The target is a bacterial corrinoid adenosyltransferase.

Target sequence: MAIYTRTGDKGETSLFGGKRISKSSFQVEAYGSVDELTSFLGLVAAKIKKHNFNLLEIQKDLYKIMAFLAGAKTDLSFLENKVKNVENEIDRMDKKLPKLTKFILPGGTELSSWFHILRITCRRSERSTVRFFSSNSTIQQYNNITILKYLNRLSDLFFTLARFHNKRKDVLA

Starting nanobody, numbered sequentially rather than by an antibody scheme: EVQLVESGGGVVQPGGSLRLSCVASRIDFSRAYLAWYRQTPGNQRDWLATILDDGYTFYADSVKGRFTVSRDNAKNTVYLQMNSLRPEDTALYYCRDIRNNYWGQGTLVTVSS

Folding the sequences together gives this model.
Amino acid sequence: MAIYTRTGDKGETSLFGGKRISKSSFQVEAYGSVDELTSFLGLVAAKIKKHNFNLLEIQKDLYKIMAFLAGAKTDLSFLENKVKNVENEIDRMDKKLPKLTKFILPGGTELSSWFHILRITCRRSERSTVRFFSSNSTIQQYNNITILKYLNRLSDLFFTLARFHNKRKDVLA
Amino acid sequence: EVQLVESGGGVVQPGGSLRLSCVASRIDFSRAYLAWYRQTPGNQRDWLATILDDGYTFYADSVKGRFTVSRDNAKNTVYLQMNSLRPEDTALYYCRDIRNNYWGQGTLVTVSS
Repeated sequence: MAIYTRTGDKGETSLFGGKRISKSSFQVEAYGSVDELTSFLGLVAAKIKKHNFNLLEIQKDLYKIMAFLAGAKTDLSFLENKVKNVENEIDRMDKKLPKLTKFILPGGTELSSWFHILRITCRRSERSTVRFFSSNSTIQQYNNITILKYLNRLSDLFFTLARFHNKRKDVLA
Repeated sequence: EVQLVESGGGVVQPGGSLRLSCVASRIDFSRAYLAWYRQTPGNQRDWLATILDDGYTFYADSVKGRFTVSRDNAKNTVYLQMNSLRPEDTALYYCRDIRNNYWGQGTLVTVSS
């Protein structure tokens, strides 16, 4: 199959499941922002060798979220366990980090800076997704709840990873 | 159980203003995403505005510039300031916890000459 289709040439984009919408729609913005997040995550994964969590698994989870946002009938109940796993990883790393008493600046090591880029990209994806869910009250409620929890915790994970990979030395504001 | 209770509805003349409140209980309000909707008889609920936990806001085009959503985390309250009201703004107004999909019971706003 060609990497492109002609359906987007008329200012429309093709959605999974054949539904057609305007390129300016909140739905297109939501899944496009998750697509961008997965691309940045892929870049970061290529830059690190190994950690006690798997960035590839996060990419796979985000792909399923993106498919759902694009209109696929997808069971996302597995995300509840993923949220718990992310929370456990955050808690484990927090025990090894100094307590924050001030806002920190993004930056420090290159890897820490990349995790801050992931954090803000993830936060933007959450905002776009909330906008889409707000405007469409008939979307499946369970999946909406789970997706938003996951994106929120994922941004917290990236924040914690940014601190962790800054040799545990925060850059204070 | 989570409760969202709207108040501040009433009768107002065209061009007037009204401030709605929604008090939430039994939720982690500081992390909640809160939104306002309205509904006329026989129609689906229309989205108006959303406010995120960090204060970032989104508005429907139909109310942008006239309505303002805000929050007070100390009071577990989200507000909708409605200005330059029109007869077509007459509706039952609901608040919603987006992340957990809880709805209030609504407060009636009537804009009539």

Every structure and outcome here comes from computational prediction, with nothing measured in a lab.

## Trial 1: D54F

Problem: The starting nanobody is the first template. Its D54, in CDR2, forms salt bridges with target R123 and R127. What does D54F do?

Solution: Predicted affinity is lower, so the template stays. The variant has no reliable placement on the target. Phenylalanine probably costs the loop a negative charge that suits these arginines.

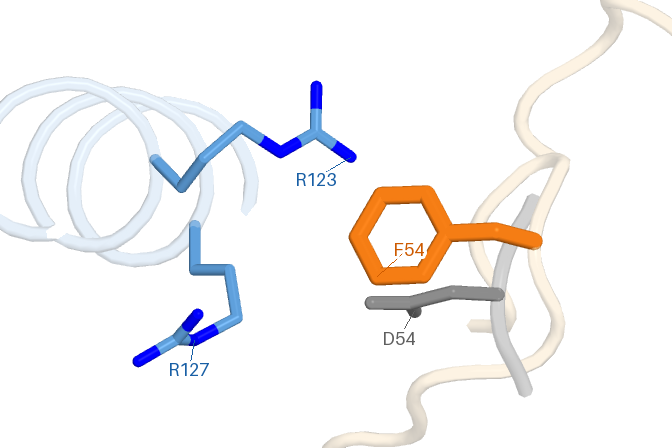
D54F beside target R123 and R127, with the old side chain gray, the new one orange and target residues blue. In every panel, a dashed line is a polar contact in that particular model; the text goes by what most predictions agree on, which may be fewer bonds.

## Trial 2: Y33Q and D54W

Problem: Binder Y33, in CDR1, hydrogen-bonds to target R123 and E126 and rests against E126 and V130. D54 pairs with target R123 and R127. How do Y33Q and D54W fare together?

Solution: The pair is predicted to weaken binding and is dropped. No dependable binding mode emerges. Losing the D54 charge again is a plausible cause, though the two effects cannot be separated.

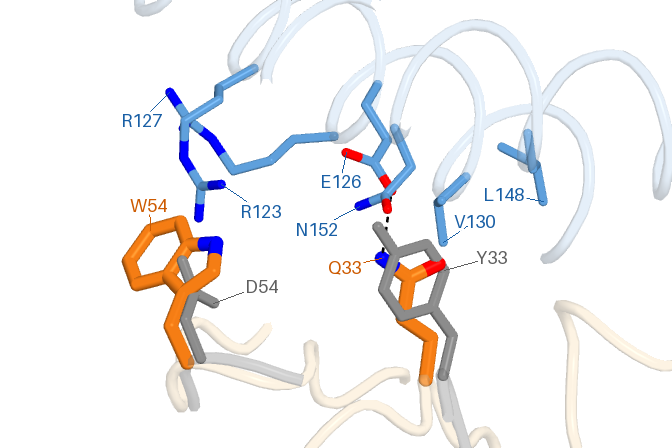
Y33Q and D54W with target R123, E126, R127 and V130.

## Trial 3: R31S

Problem: In CDR1, R31 hydrogen-bonds to target N152 and forms a salt bridge with D156, but lies near the positive R153. What follows from R31S?

Solution: Predicted affinity is about the same, and the template is kept. Serine makes no lasting contact with the target. Perhaps relief from repulsion offsets the lost bonds.

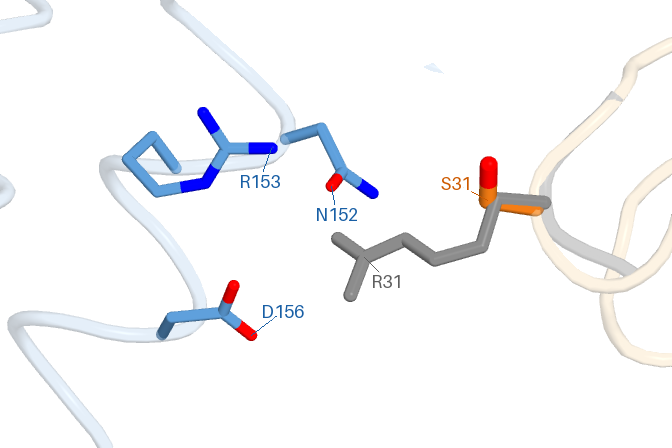
R31S near target N152, R153 and D156.

## Trial 4: T50E

Problem: T50, in CDR2, hydrogen-bonds to target S134. How does T50E compare?

Solution: It ranks worse and is set aside, with its position on the target uncertain. Glutamate can accept hydrogen bonds, but it may be too long, and its charge too costly to bury, where threonine fits.

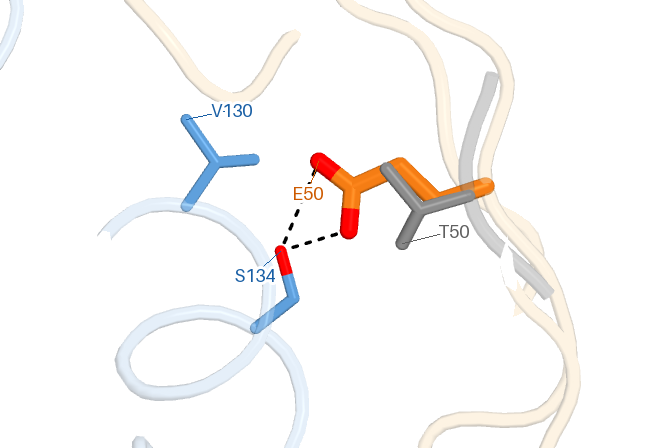
T50E with target V130 and S134.

## Trial 5: F58V

Problem: The ring of F58, in CDR2, lies against target R127 and R131. What is the effect of F58V?

Solution: The mutation is predicted to diminish binding, so F58 stays. The model finds no trustworthy arrangement for the complex. An aromatic face suits arginine side chains, and valine probably offers too little surface to replace it.

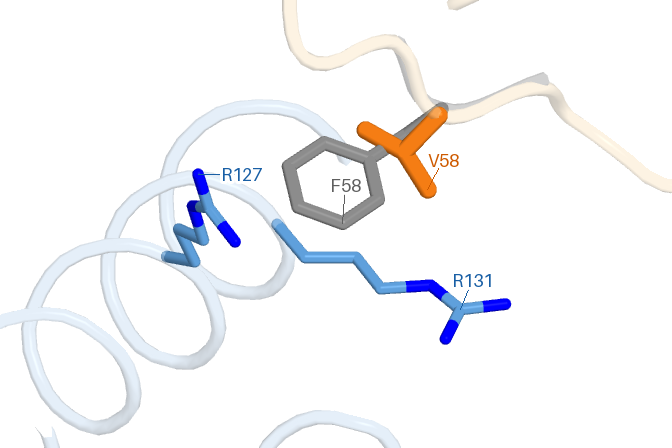
F58V beside target R127 and R131.

## Trial 6: I98Y and N101L

Problem: In CDR3, I98 touches target S134 and N101 touches target Q141. What happens with I98Y and N101L?

Solution: This variant ranks worse and is not kept. It has no well-defined docking position. Tyrosine may crowd the target helix, or leucine may suit the polar Q141 poorly, but neither is tested alone here.

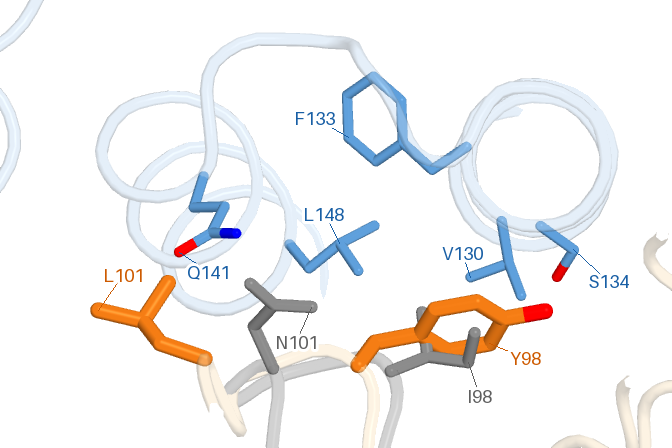
I98Y and N101L laid onto the template's pose, with target V130, F133, S134 and Q141.

## Trial 7: N101Y

Problem: The small, polar N101 of CDR3 sits against target Q141. How does N101Y fare?

Solution: Predicted affinity falls, and the template is unchanged. The placement is again unreliable, so contacts cannot explain the result. The ring may simply need more room than asparagine.

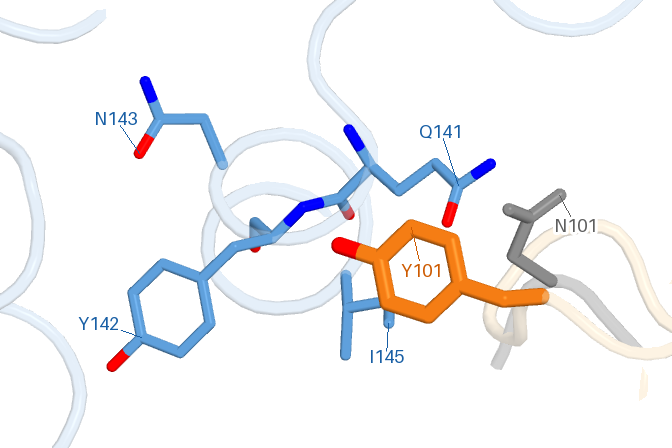
N101Y laid onto the template's pose, near target Q141, Y142, N143 and I145.

## Trial 8: Y33S

Problem: Binder Y33 hydrogen-bonds to target R123 and E126 and covers E126 and V130. What does Y33S do?

Solution: The variant ranks about level with the template, which stays. Serine has no persistent target contact, suggesting that tyrosine contributes less than its interactions imply.

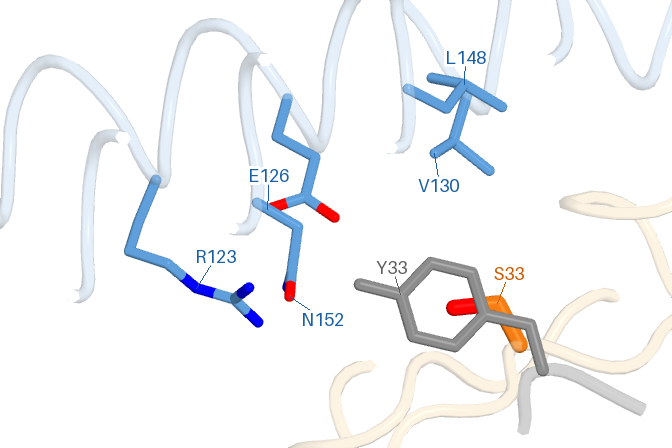
Y33S with target R123, E126 and V130.

## Trial 9: I98V

Problem: I98, in CDR3, presses against target S134. What comes of I98V, which removes one carbon?

Solution: It is predicted to boost binding and becomes the template. Valine only brushes target V130, F133, S134 and L148. The smaller branched side chain may let the loop settle more easily against this largely hydrophobic patch.

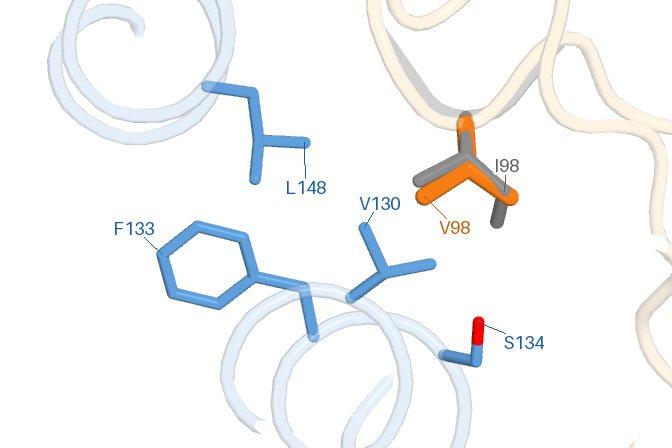
I98V among target V130, F133, S134 and L148.

## Trial 10: R31L and T50F

Problem: In the current template, R31 forms a salt bridge with target D156 and lies near R153, while T50 hydrogen-bonds to target S134. How do R31L and T50F perform?

Solution: Predicted affinity is far lower, and both are discarded. The complex has no reliable geometry. Since R31S was tolerated and T50E was not, bulk at position 50 is the likelier cause, though this pair cannot prove it.

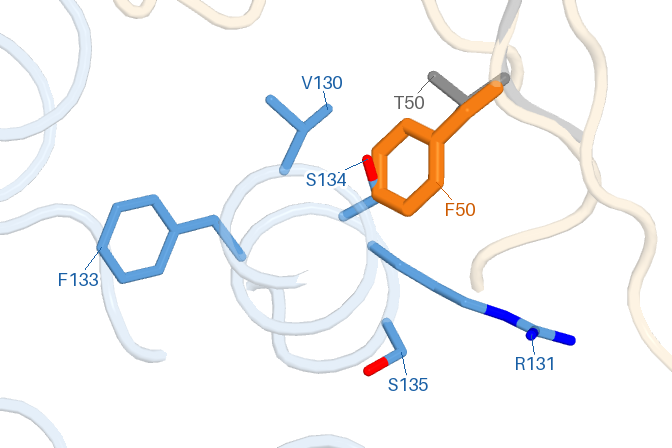
T50F laid onto the template's pose, with target V130, R131, F133, S134 and S135.

## Trial 11: Y33H and L52D

Problem: Y33 still bonds to target R123 and E126 and contacts V130. L52, in CDR2, rests on target R127 and V130. What do Y33H and L52D bring?

Solution: Together they are predicted to strengthen binding, and both enter the template. H33 keeps the hydrogen bond to E126 and the packing with E126 and V130, while D52 only grazes R127.

Elsewhere, binder D54 gains contact with R127 as F58 loses it, binder R31 trades proximity to target R153 for R123, and framework Y37 loses its hydrogen bond to the target S134 backbone. Extra negative charge near the arginines may help, but neither mutation can be credited alone.

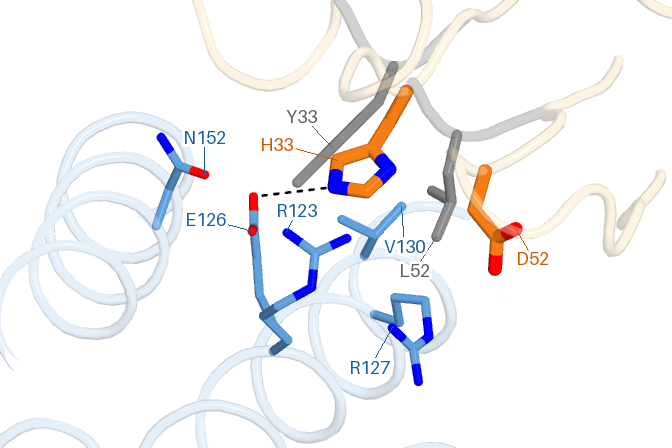
Y33H and L52D with target R123, E126, R127 and V130.

## Trial 12: Y56D

Problem: Y56, in CDR2, now makes only glancing contact with target R131. What is the result of Y56D?

Solution: Predicted affinity is higher, and D56 is carried forward. The aspartate has no steady partner, but binder Y37 regains its bond to the S134 backbone, R31 rests against target R123, and V98 settles onto target V130. The benefit may be indirect, through better seating or longer-range attraction to the arginine-rich helix.

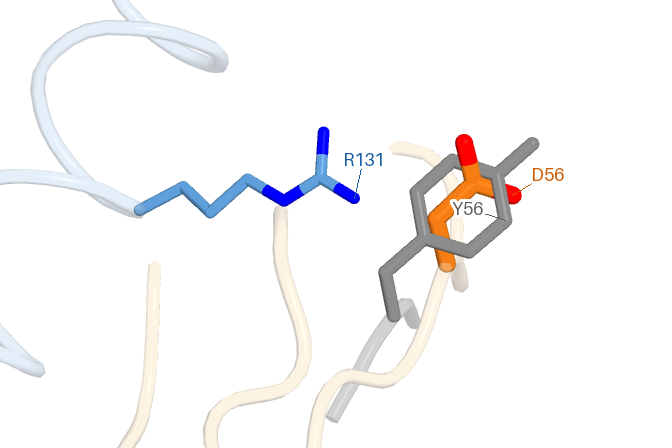
Y56D near target R131.

## Trial 13: V98K and R99F

Problem: In CDR3, V98 contacts target V130 and S134. R99 forms a salt bridge with target E126, hydrogen-bonds to N152, and lies along L148, K149 and N152. How do V98K and R99F fare?

Solution: They rank far worse, and the template stands. The nanobody docks differently: K98 pairs with target D75, hydrogen-bonds to S77 and touches Y142, while F99 finds no stable contact. Losing the arginine's bonds or putting a charge against V130 could each disfavor the original site.

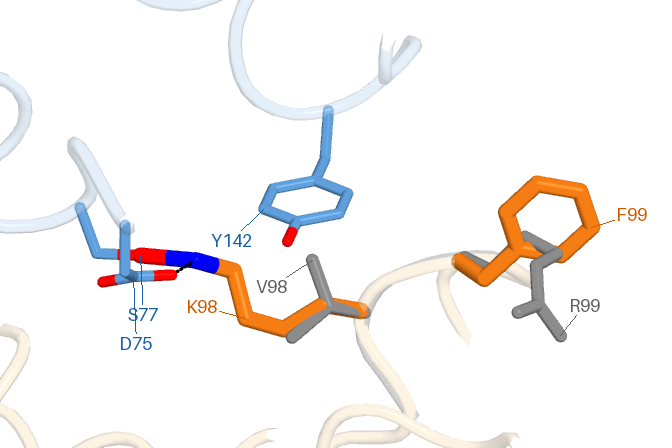
V98K and R99F, with the old binder laid onto the new pose and target D75, S77 and Y142 drawn.

## Trial 14: V98W

Problem: Binder V98 sits against target V130 and S134. What does V98W do?

Solution: It is predicted to weaken binding, so valine stays. Tryptophan reaches target V130, F133, S134, Q140 and L148, and binder D54 gains a salt bridge with R127. However, the binder loses the hydrogen bonds from Y37 to the S134 backbone and from R96 to target Q141, along with W47's contact with target S135. The large ring probably pushes its neighbors off the surface.

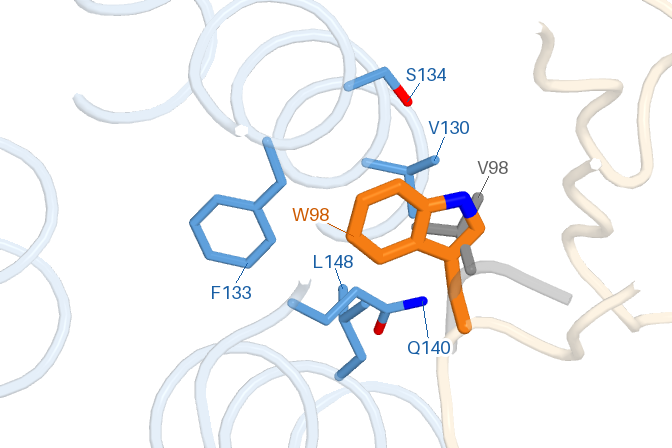
V98W among target V130, F133, S134, Q140 and L148.

## Trial 15: V98Y

Problem: From the same contacts between binder V98 and target V130 and S134, what does V98Y do?

Solution: Predicted affinity is much lower, and the mutation is not adopted. Tyrosine keeps both contacts and adds a hydrogen bond to S134, but the bonds from binder Y37 and R96 disappear again. Crowding is the likely reason, although the contacts do not explain why tyrosine fares worse than tryptophan.

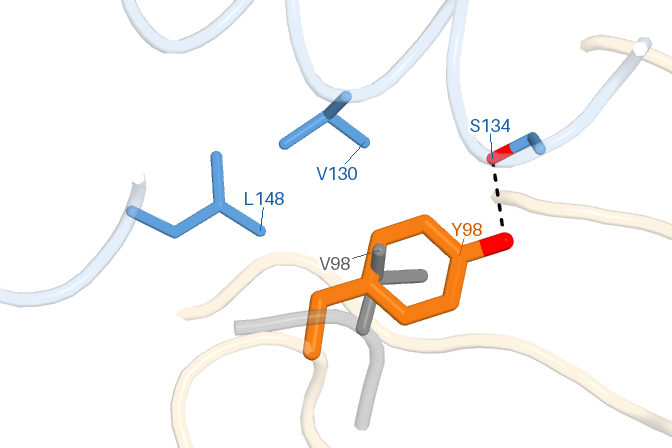
V98Y with target V130, S134 and L148.

## What this target wants

The best design comes from trial 12 and carries Y33H, L52D, Y56D and I98V. It ranks far better than the start, and its interface is predicted with confidence.

Final sequence: EVQLVESGGGVVQPGGSLRLSCVASRIDFSRAHLAWYRQTPGNQRDWLATIDDDGDTFYADSVKGRFTVSRDNAKNTVYLQMNSLRPEDTALYYCRDVRNNYWGQGTLVTVSS

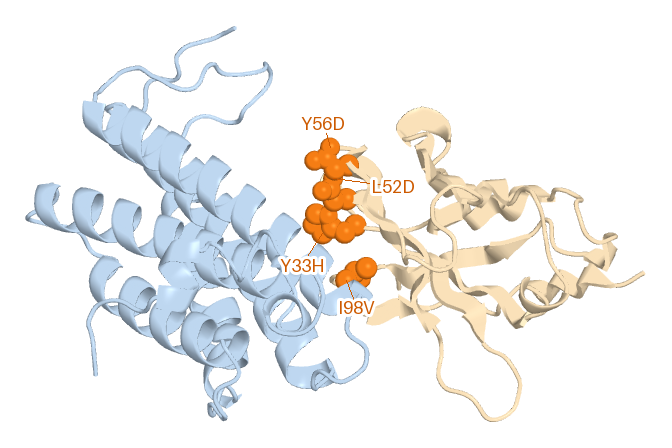
The whole final complex, with the target pale blue, the binder pale orange and the side chains that differ from the start as orange spheres.

The predictions favor an acidic CDR2 facing target R123, R127 and R131. Binder D53 supplies the salt bridges, D52 and D54 lie against R127, D56 adds nearby charge, and the aromatic F58 rests on R131. Target E126 is met by binder H33 and R99, although position 33 also tolerates serine, as does position 31.

Around target V130 and S134, the predictions favor compact side chains: valine at binder position 98 and a hydrogen-bonding threonine at 50. These appear to leave room for framework Y37 and W47 to reach the target helix, and for R96 to bond with target Q141. The small, polar N101 is also worth keeping.

The changes to avoid, by these predictions, are aromatic rings at binder positions 54, 98 and 101, a long or bulky residue at 50, and the loss of the ring at 58. Extra contacts from a larger residue seem to be a poor trade when they cost its neighbors their hydrogen bonds.